# Design review: a minibinder against 3-hydroxylacyl-ACP dehydratase

An exposed β-strand poses a double chemical problem: its backbone needs hydrogen-bond partners in register, while its side chains mix oily, polar and charged surfaces. A 90-residue minibinder faced such a site on 3-hydroxylacyl-ACP dehydratase from Pseudomonadota. All structures and binding effects here were computed, and would need experiments to confirm them.

Target sequence: MCLLDMVELWSKSEIVCRTSSHRFPDNPLRANGALGIGNGIEYAAQAMAVHGALLADQDETPAVGYLTSVRDVHWQRTRLDDISSDLTIRAERISGNNINILYNFAVLAEGATLLTGRASVMLNTENL

Starting binder: QEVTGFDLTVSPVDPDDPDGLAKVTLELRDEDDEIVADAELTVELKEDIDKPVLVLVATDDGREYLLPAIFRNVNGIFVLPRIPGIEEIN

Computed backbone of the complex, before any changes:
């Protein structure tokens, strides 16, 4: 399920996406009628996946990435579904090695930060 | 005080013997970035099978929080394919 509407910009180190899907009543991440703030981590993960796909050469099979940790997660609100404006999802690569990439991420609305954190993403887990 | 953040990690119990036992560590933090609750648990992760886990943790003042998470063992590497969210439950 794709949660993101579009990529607003990207570079070797950063991606910014926009979405309105937090308002959809049939959003598959809703529980008990609400879309909790922690689901912003899934939005960020999809932005990181799109970023990886954009950075890949056109002739290469895209690497599969998995979250292995989330750290320094902080939120300013408890739910997303009651925000009438679009969300901005930002992810920035901080560092990485051959198989593990570290991103800072943020979920914002109208310039205000709603959720931030740091995620470790493992790529291409075959033949470790 | 009010929980506004967390750290969540999953790692093998024995990094030299990745036979599917994982240590899961959760730390909850307040608005001053102080740890107000933590939990550590050991779970068995069968290879290539999603394992839903419910991490329950309580602050010193008795508020309880539930973090549902899904873990997977991918060729001896423990991963979090999904973290739906964290909810106060009392």
């Amino acid at each position: 399920m794709c949660l993101l509407d579009m990529v607003e910009l990207w570079s070797k180190s950063e991606i910014v996406c926009r979405t309105s899907s937090h308002r959809f009543p049939d959003n598959p991440l809703r529980a008990n009628g609400a879309l909790g703030i922690g689901n912003g981590i899934e939005y960020a993960a999809q932005a990181m996946a799109v970023h990886g796909a954009l950075l890949a050469d056109q002739d290469e099979t895209p690497a599969v990435g998995y979250l292995t940790s989330v750290r320094d997660v902080h939120w300013q609100r408890t739910r997303l579904d009651d925000i009438s404006s679009d969300l901005t999802i930002r992810a920035e690569r901080i560092s990485g090695n051959n198989i593990n990439i570290l991103y800072n991420f943020a979920v914002l609305a109208e310039g205000a930060t709603l959720l931030t954190g740091r995620a470790s993403v493992m790529l291409n887990t075959e033949n470790l | 005080q009010e929980v506004t953040g967390f750290d969540l990690t999953v790692s093998p119990v024995d990094p030299d013997d990745p036979d599917g036992l994982a240590k899961v560590t959760l730390e909850l933090r307040d608005e001053d970035d102080e740890i107000v609750a933590d939990a550590e648990l050991t779970v068995e992760l069968k290879e290539d099978i999603d394992k839903p886990v419910l991490v329950l943790v309580a602050t010193d003042d008795g508020r309880e929080y539930l973090l549902p998470a899904i873990f997977r063992n991918v060729n001896g590497i423990f991963v979090l394919p999904r973290i739906p969210g964290i909810e106060e439950i009392n």

Binder strand 1 paired its backbone with the target, T4 to W75, F6 to V73 and L8 to V70. Binder strand 6 lay against target Y66, L67, T68 and M122. Each step made one or more replacements in the reference, the best design up to that point.

## 1. G85A

Predicted binding after G85A was unchanged, tentatively. In this binder loop, glycine had only grazed target G38. Alanine rested against target G36, while binder P84 lost its backbone hydrogen bond to target N39. The changes may have offset each other, and glycine stayed.

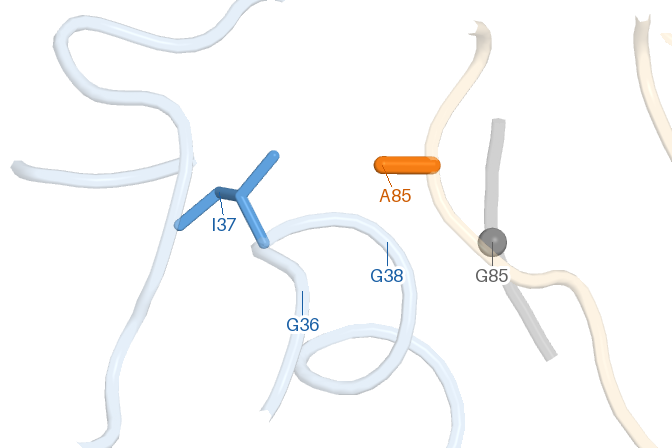
G85A near target G36, I37 and G38, with the old side chain gray, the new one orange and target residues blue. The close-ups each come from a single predicted structure, whose polar contacts are dashed; some don't hold up in repeat predictions, and the text doesn't count them.

## 2. T9V

It seemed that T9V left predicted affinity where it was. Valine, branched like threonine and well suited to strand 1, kept the contact with target S69 and added target R71. Binder N75 also gained a hydrogen bond to target E126, but the replacement was not kept.

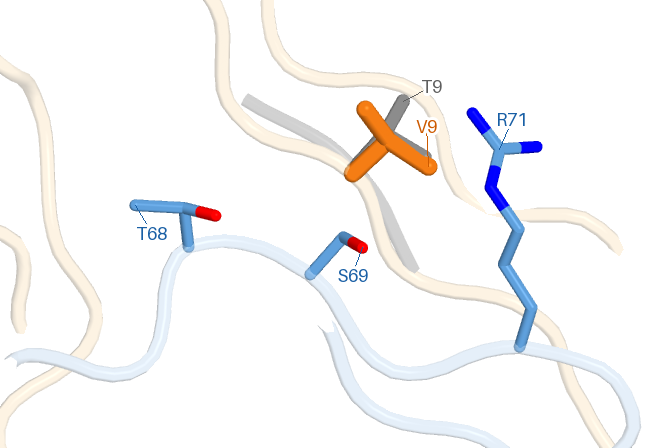
T9V beside target T68, S69 and R71.

## 3. F6K

Introducing F6K lowered the binder's predicted affinity. Phenylalanine had projected from strand 1 onto target I41, V70, V73 and W75, whereas the variant could not be placed reliably. A charge was probably costly against this hydrophobic patch. The reference stood.

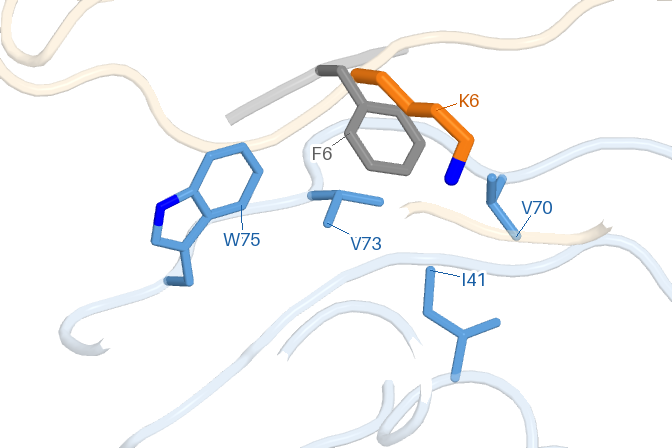
F6K laid onto the earlier pose, with target I41, V70, V73 and W75.

## 4. L8E

Binding was computed for L8E, which hurt it. Leucine's backbone had bonded to target V70, and glutamate yielded no dependable pose. Since either residue can supply that bond, the likely difficulty was a carboxylate in nonpolar surroundings. Leucine stayed.

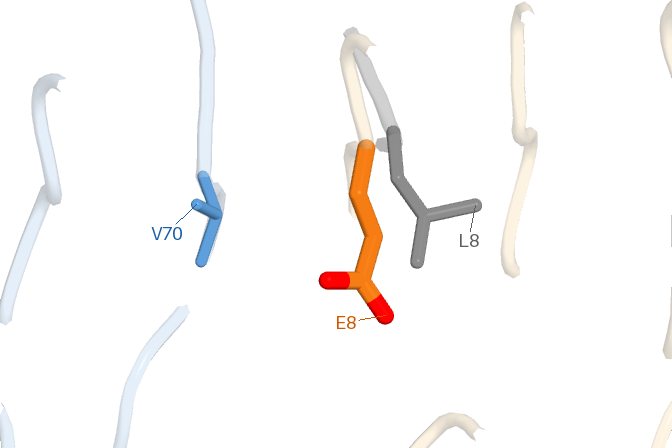
L8E beside target V70.

## 5. F6Y

The F6Y form was predicted to perform on a par with the reference and was not adopted. Tyrosine kept the backbone bond to target V73 and packing on V73 and W75, but lost I41 and V70. Binder D33 also lost its hydrogen bond to target H74. An uncharged ring apparently preserved enough of the fit.

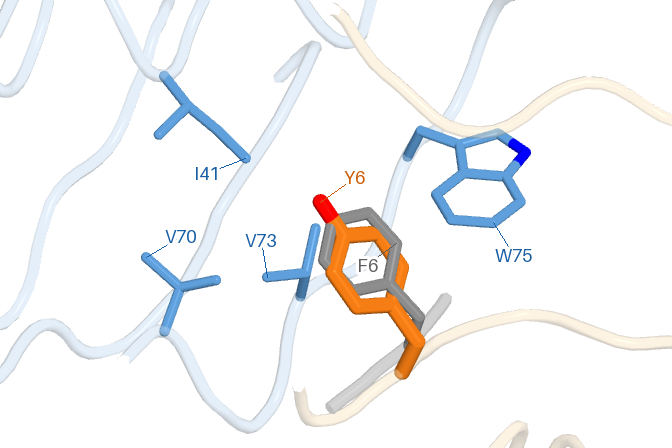
F6Y among target I41, V70, V73 and W75.

## 6. L80M

The binder bearing L80M outperformed the reference in predicted binding and replaced it. This strand 6 residue kept its backbone bond to target L67, while its packing moved from target L67 and T68 to S69. Methionine's longer, unbranched chain may have followed the strand surface more easily.

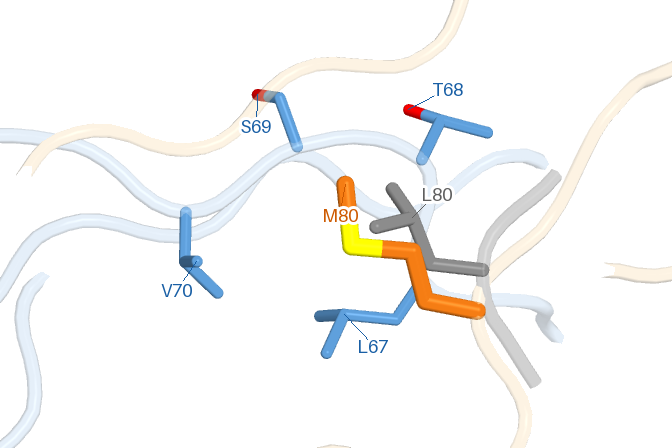
L80M alongside target L67, T68, S69 and V70.

## 7. F6Q, V10L and R82K

Predicted binding after F6Q, V10L and R82K together was greatly reduced. Binder F6 had covered target I41, V73 and W75. Binder V10 had only brushed target T68, as loop residue R82 had target L29 and E42. No reliable pose emerged, and the set was dropped. Polar glutamine was a plausible culprit, but its effect was not isolated.

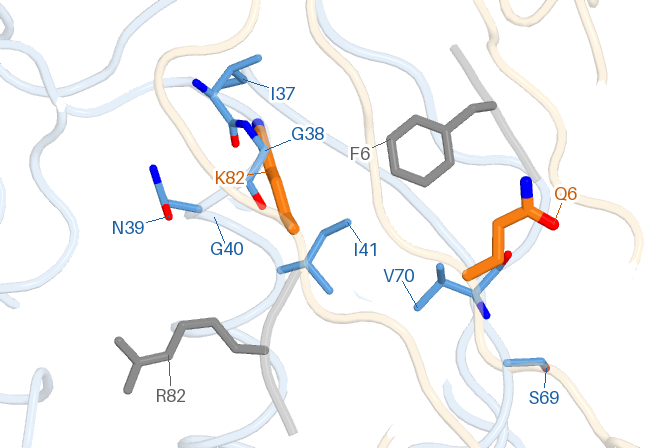
F6Q and R82K laid onto the earlier pose, near target I37 through I41, S69 and V70.

## 8. L8S

L8S appeared to leave computed affinity lower and was discarded. Leucine had paired with the backbone of target V70, but the serine variant had no trustworthy placement. Together with glutamate, this suggested that position 8 needed nonpolar bulk, perhaps to support the binder's own strand.

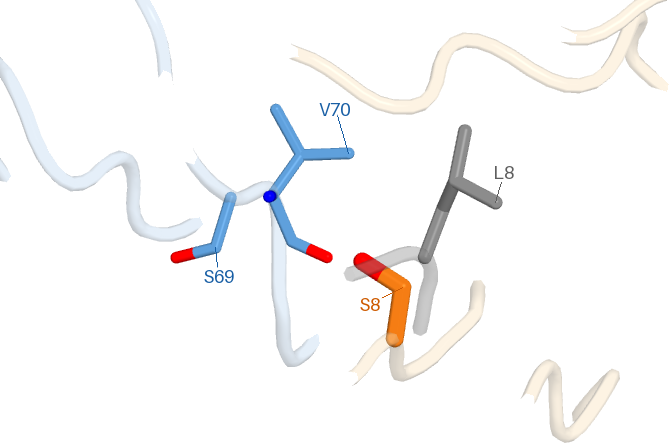
L8S laid onto the earlier pose, beside target S69 and V70.

## 9. T4F

Putting T4F into the binder lowered its expected affinity. Threonine had made a backbone bond to target W75, and the variant could not be positioned with confidence. A bulky ring may have disturbed this end of strand 1, though no contact established that. Threonine stayed.

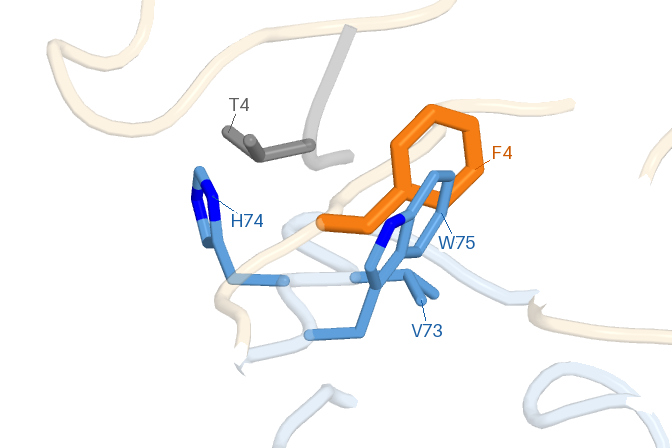
T4F laid onto the earlier pose, with target V73, H74 and W75.

## 10. F6M, L8F and T9V

Binding was modelled for F6M, L8F and T9V together, which helped greatly and gave the new reference. Binder M6 kept target V73 and W75 but released I41, F8 kept the backbone bond to target V70, and V9 touched target R71 as well as S69.

Elsewhere, binder V10 gained packing on target T68, and binder I83 moved from target V70 to L67. Binder D7 lost its salt bridge to target R71, and P84 its backbone bond to target N39. Strand 1 may have seated better overall. No single replacement could take credit, and T9V alone had been neutral earlier.

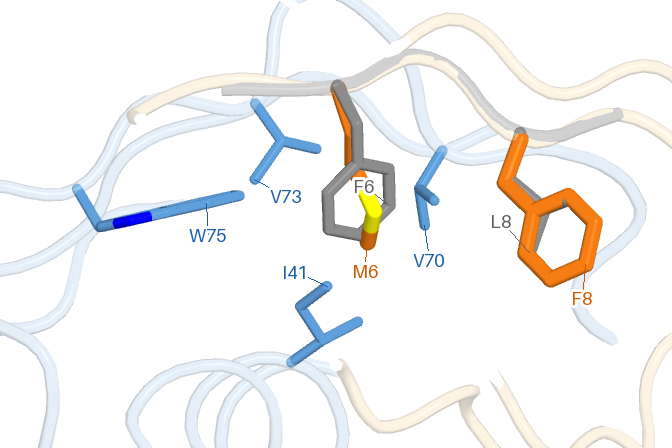
F6M and L8F with target I41, V70, V73 and W75.

## 11. F8Y

The F8Y form was predicted to perform far worse than the reference. Tyrosine kept the backbone bond to target V70 and added packing there, but the pose shifted. Binder F78 met target M48, A49 and G65, while binder V74 left target Y66, I77 left target M122, and M80 lost its backbone bond to target L67. Accommodating one hydroxyl apparently displaced strand 6, so phenylalanine stayed.

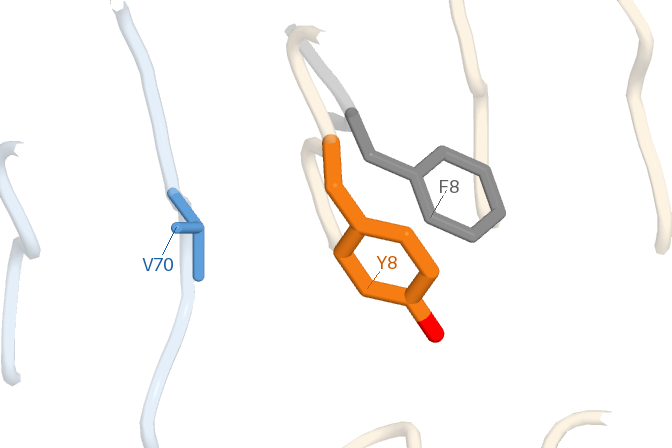
F8Y beside target V70.

## 12. D33K

The binder bearing D33K performed like the reference in the predictions and was not kept. The loop aspartate had hydrogen-bonded to target H74 while close to the like charge of target D72. Lysine simply lay against H74. Relief of repulsion may have balanced the lost bond and the loss of binder M80's packing on target T68.

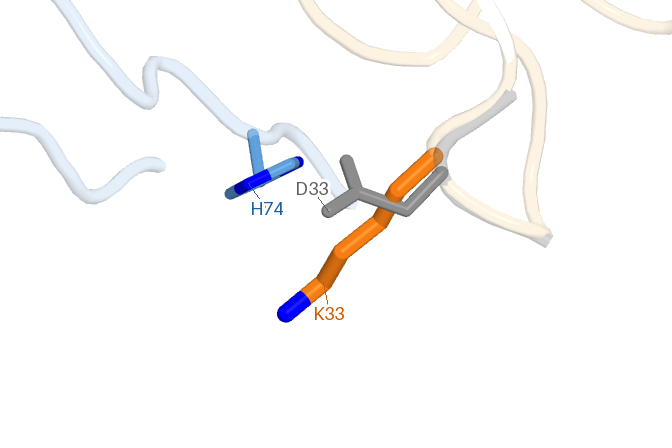
D33K beside target H74.

## 13. V10L

Modelled binding after V10L was tentatively unchanged. On strand 1, leucine preserved the backbone bond to target T68 but lost the packing there. Binder R72 gained a hydrogen bond to target Y66, binder V74 traded target Y66 for T125, and M80 regained packing on target L67. The rearrangement brought no evident benefit, and valine stayed.

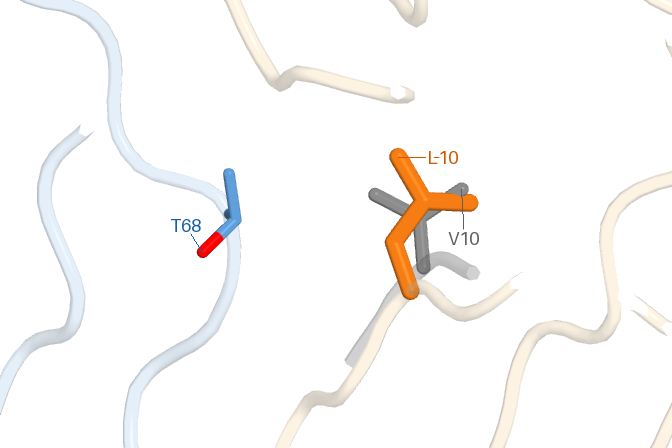
V10L beside target T68.

## 14. V74I

It seemed that V74I left predicted affinity lower. On binder strand 5, both valine and isoleucine rested against target Y66, so the contacts did not explain the decline. The reference stood.

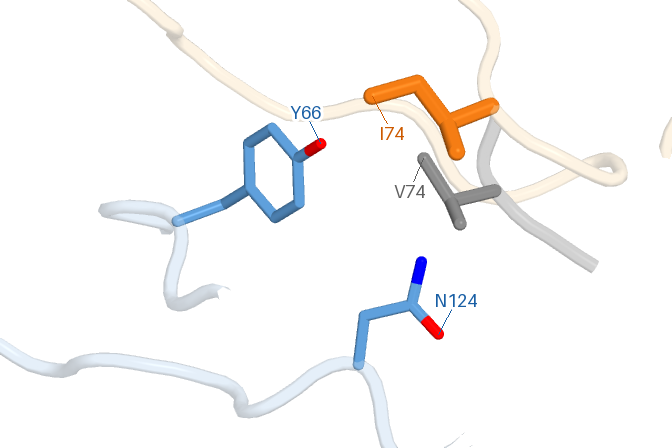
V74I near target Y66 and N124.

## 15. G5I, F78N and V79S

Introducing G5I, F78N and V79S sharply lowered predicted affinity. Binder G5 had skimmed target V73, H74 and W75. On strand 6, F78 had grazed target T68 and V79 had leaned on target Y66. The variant lacked a credible pose and was dropped. Crowding on strand 1 and lost hydrophobic surface on strand 6 were both possible causes.

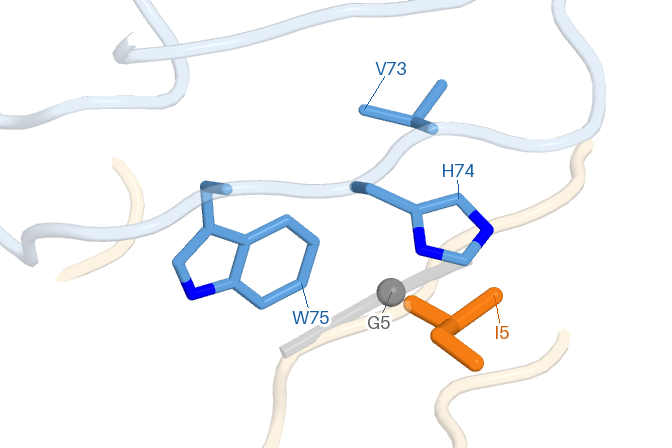
G5I beside target V73, H74 and W75.

## 16. G5M

Binding was computed for G5M, which hurt it severely. Glycine had made only slight contact with target V73 through W75, yet methionine left no reliable pose. Lying between two backbone-paired residues, glycine may have provided necessary clearance or flexibility, and it was retained.

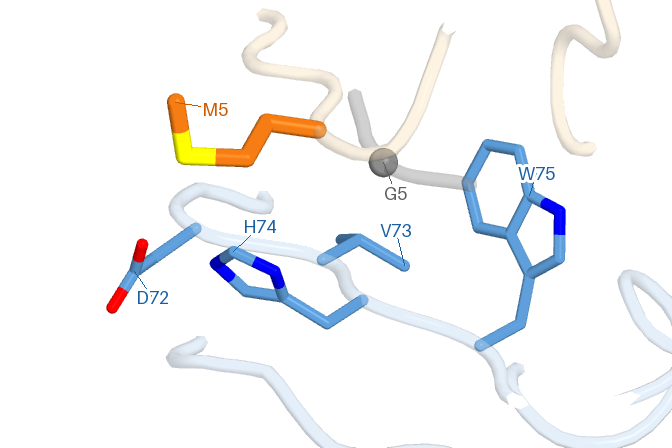
G5M beside target D72, V73, H74 and W75.

## 17. M6L, D7N and V79I

The form with M6L, D7N and V79I was predicted to perform far worse than the reference. Binder M6 had covered target V73 and W75, D7 had touched target R71 and bonded to the D72 backbone, and V79 had met target Y66. Although each replacement was conservative, no dependable pose remained to show which mattered. None was kept.

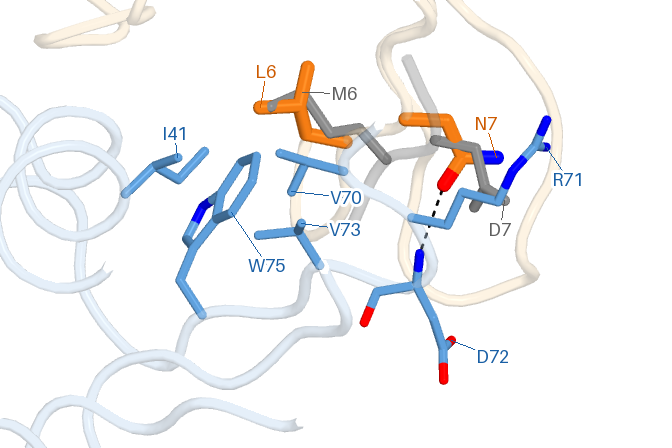
M6L and D7N with target I41, V70 through V73, and W75.

## 18. I83A

The binder bearing I83A outperformed the reference in predicted binding and was carried forward. The loop isoleucine had contacted target I41, E42, A45 and L67. Alanine kept I41 and E42 and gained a backbone hydrogen bond to E42, while binder M80 gained packing on target L67. Less bulk probably let the loop settle against the target helix.

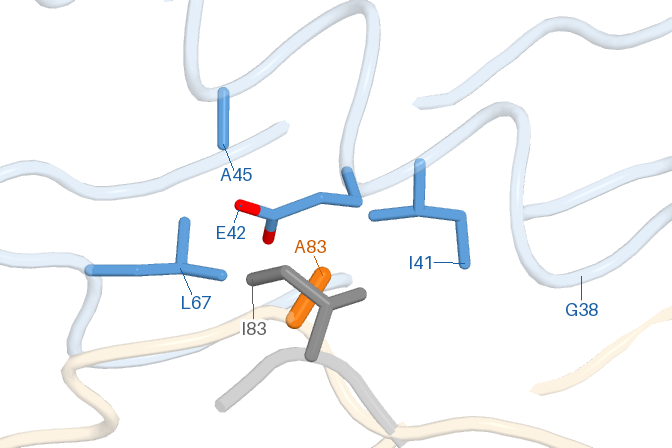
I83A among target G38, I41, E42, A45 and L67.

## 19. I86M

Predicted binding after I86M was greatly reduced. The loop isoleucine had rested on target W75, whereas methionine met target N32 in a different pose. Isoleucine's compact branching may have helped hold the loop against the indole ring. The replacement was rejected.

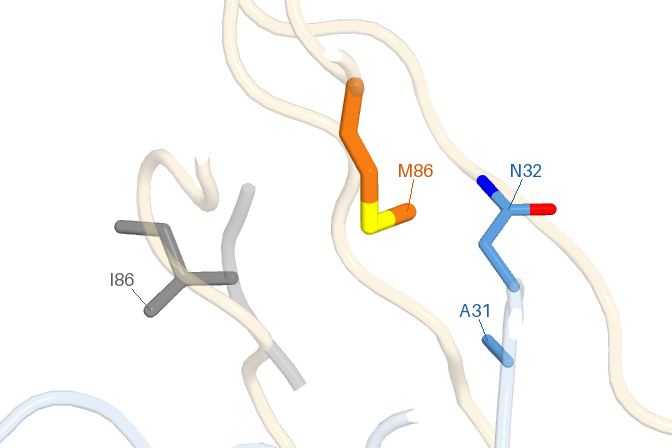
I86M near target A31 and N32, with the old binder laid onto the new pose.

## The resulting design and the site's preferences

The best design carried F6M, L8F, T9V, L80M and I83A. It was predicted to bind far better than the start, with a confidently modelled interface.

Final binder: QEVTGMDFVVSPVDPDDPDGLAKVTLELRDEDDEIVADAELTVELKEDIDKPVLVLVATDDGREYLLPAIFRNVNGIFVMPRAPGIEEIN

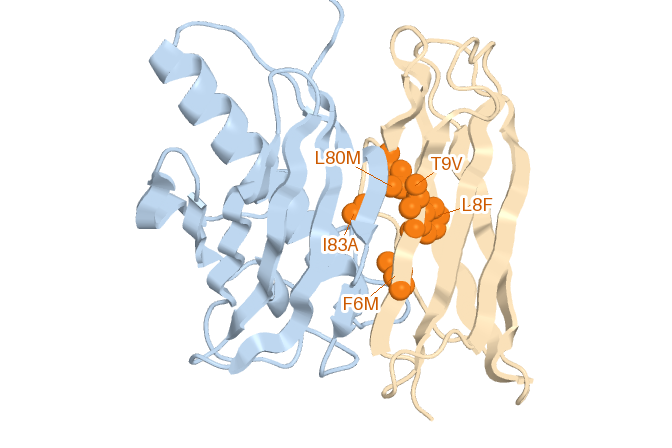
The whole final complex, with the target pale blue, the binder pale orange and side chains that differ from the start as orange spheres.

The predictions favored backbone pairing from binder positions 4, 6, 8 and 10 to target W75, V73, V70 and T68, and from position 80 to target L67. Along strand 1, they preferred threonine at 4, glycine at 5, and the combination of methionine at 6, phenylalanine at 8 and valine at 9. Elsewhere they favored flexible methionine at 80, small alanine at 83 beside target E42, valine at 74 against target Y66, and isoleucine at 86 on target W75.

They tolerated the single replacements tried at binder positions 9, 10, 33 and 85. They disfavored lysine at 6, polar groups at 8 (even tyrosine's hydroxyl), and added bulk at 4, 5 or 74. Side-chain contact alone was a poor guide, since positions 4, 5 and 8 made little of it yet were sensitive to change.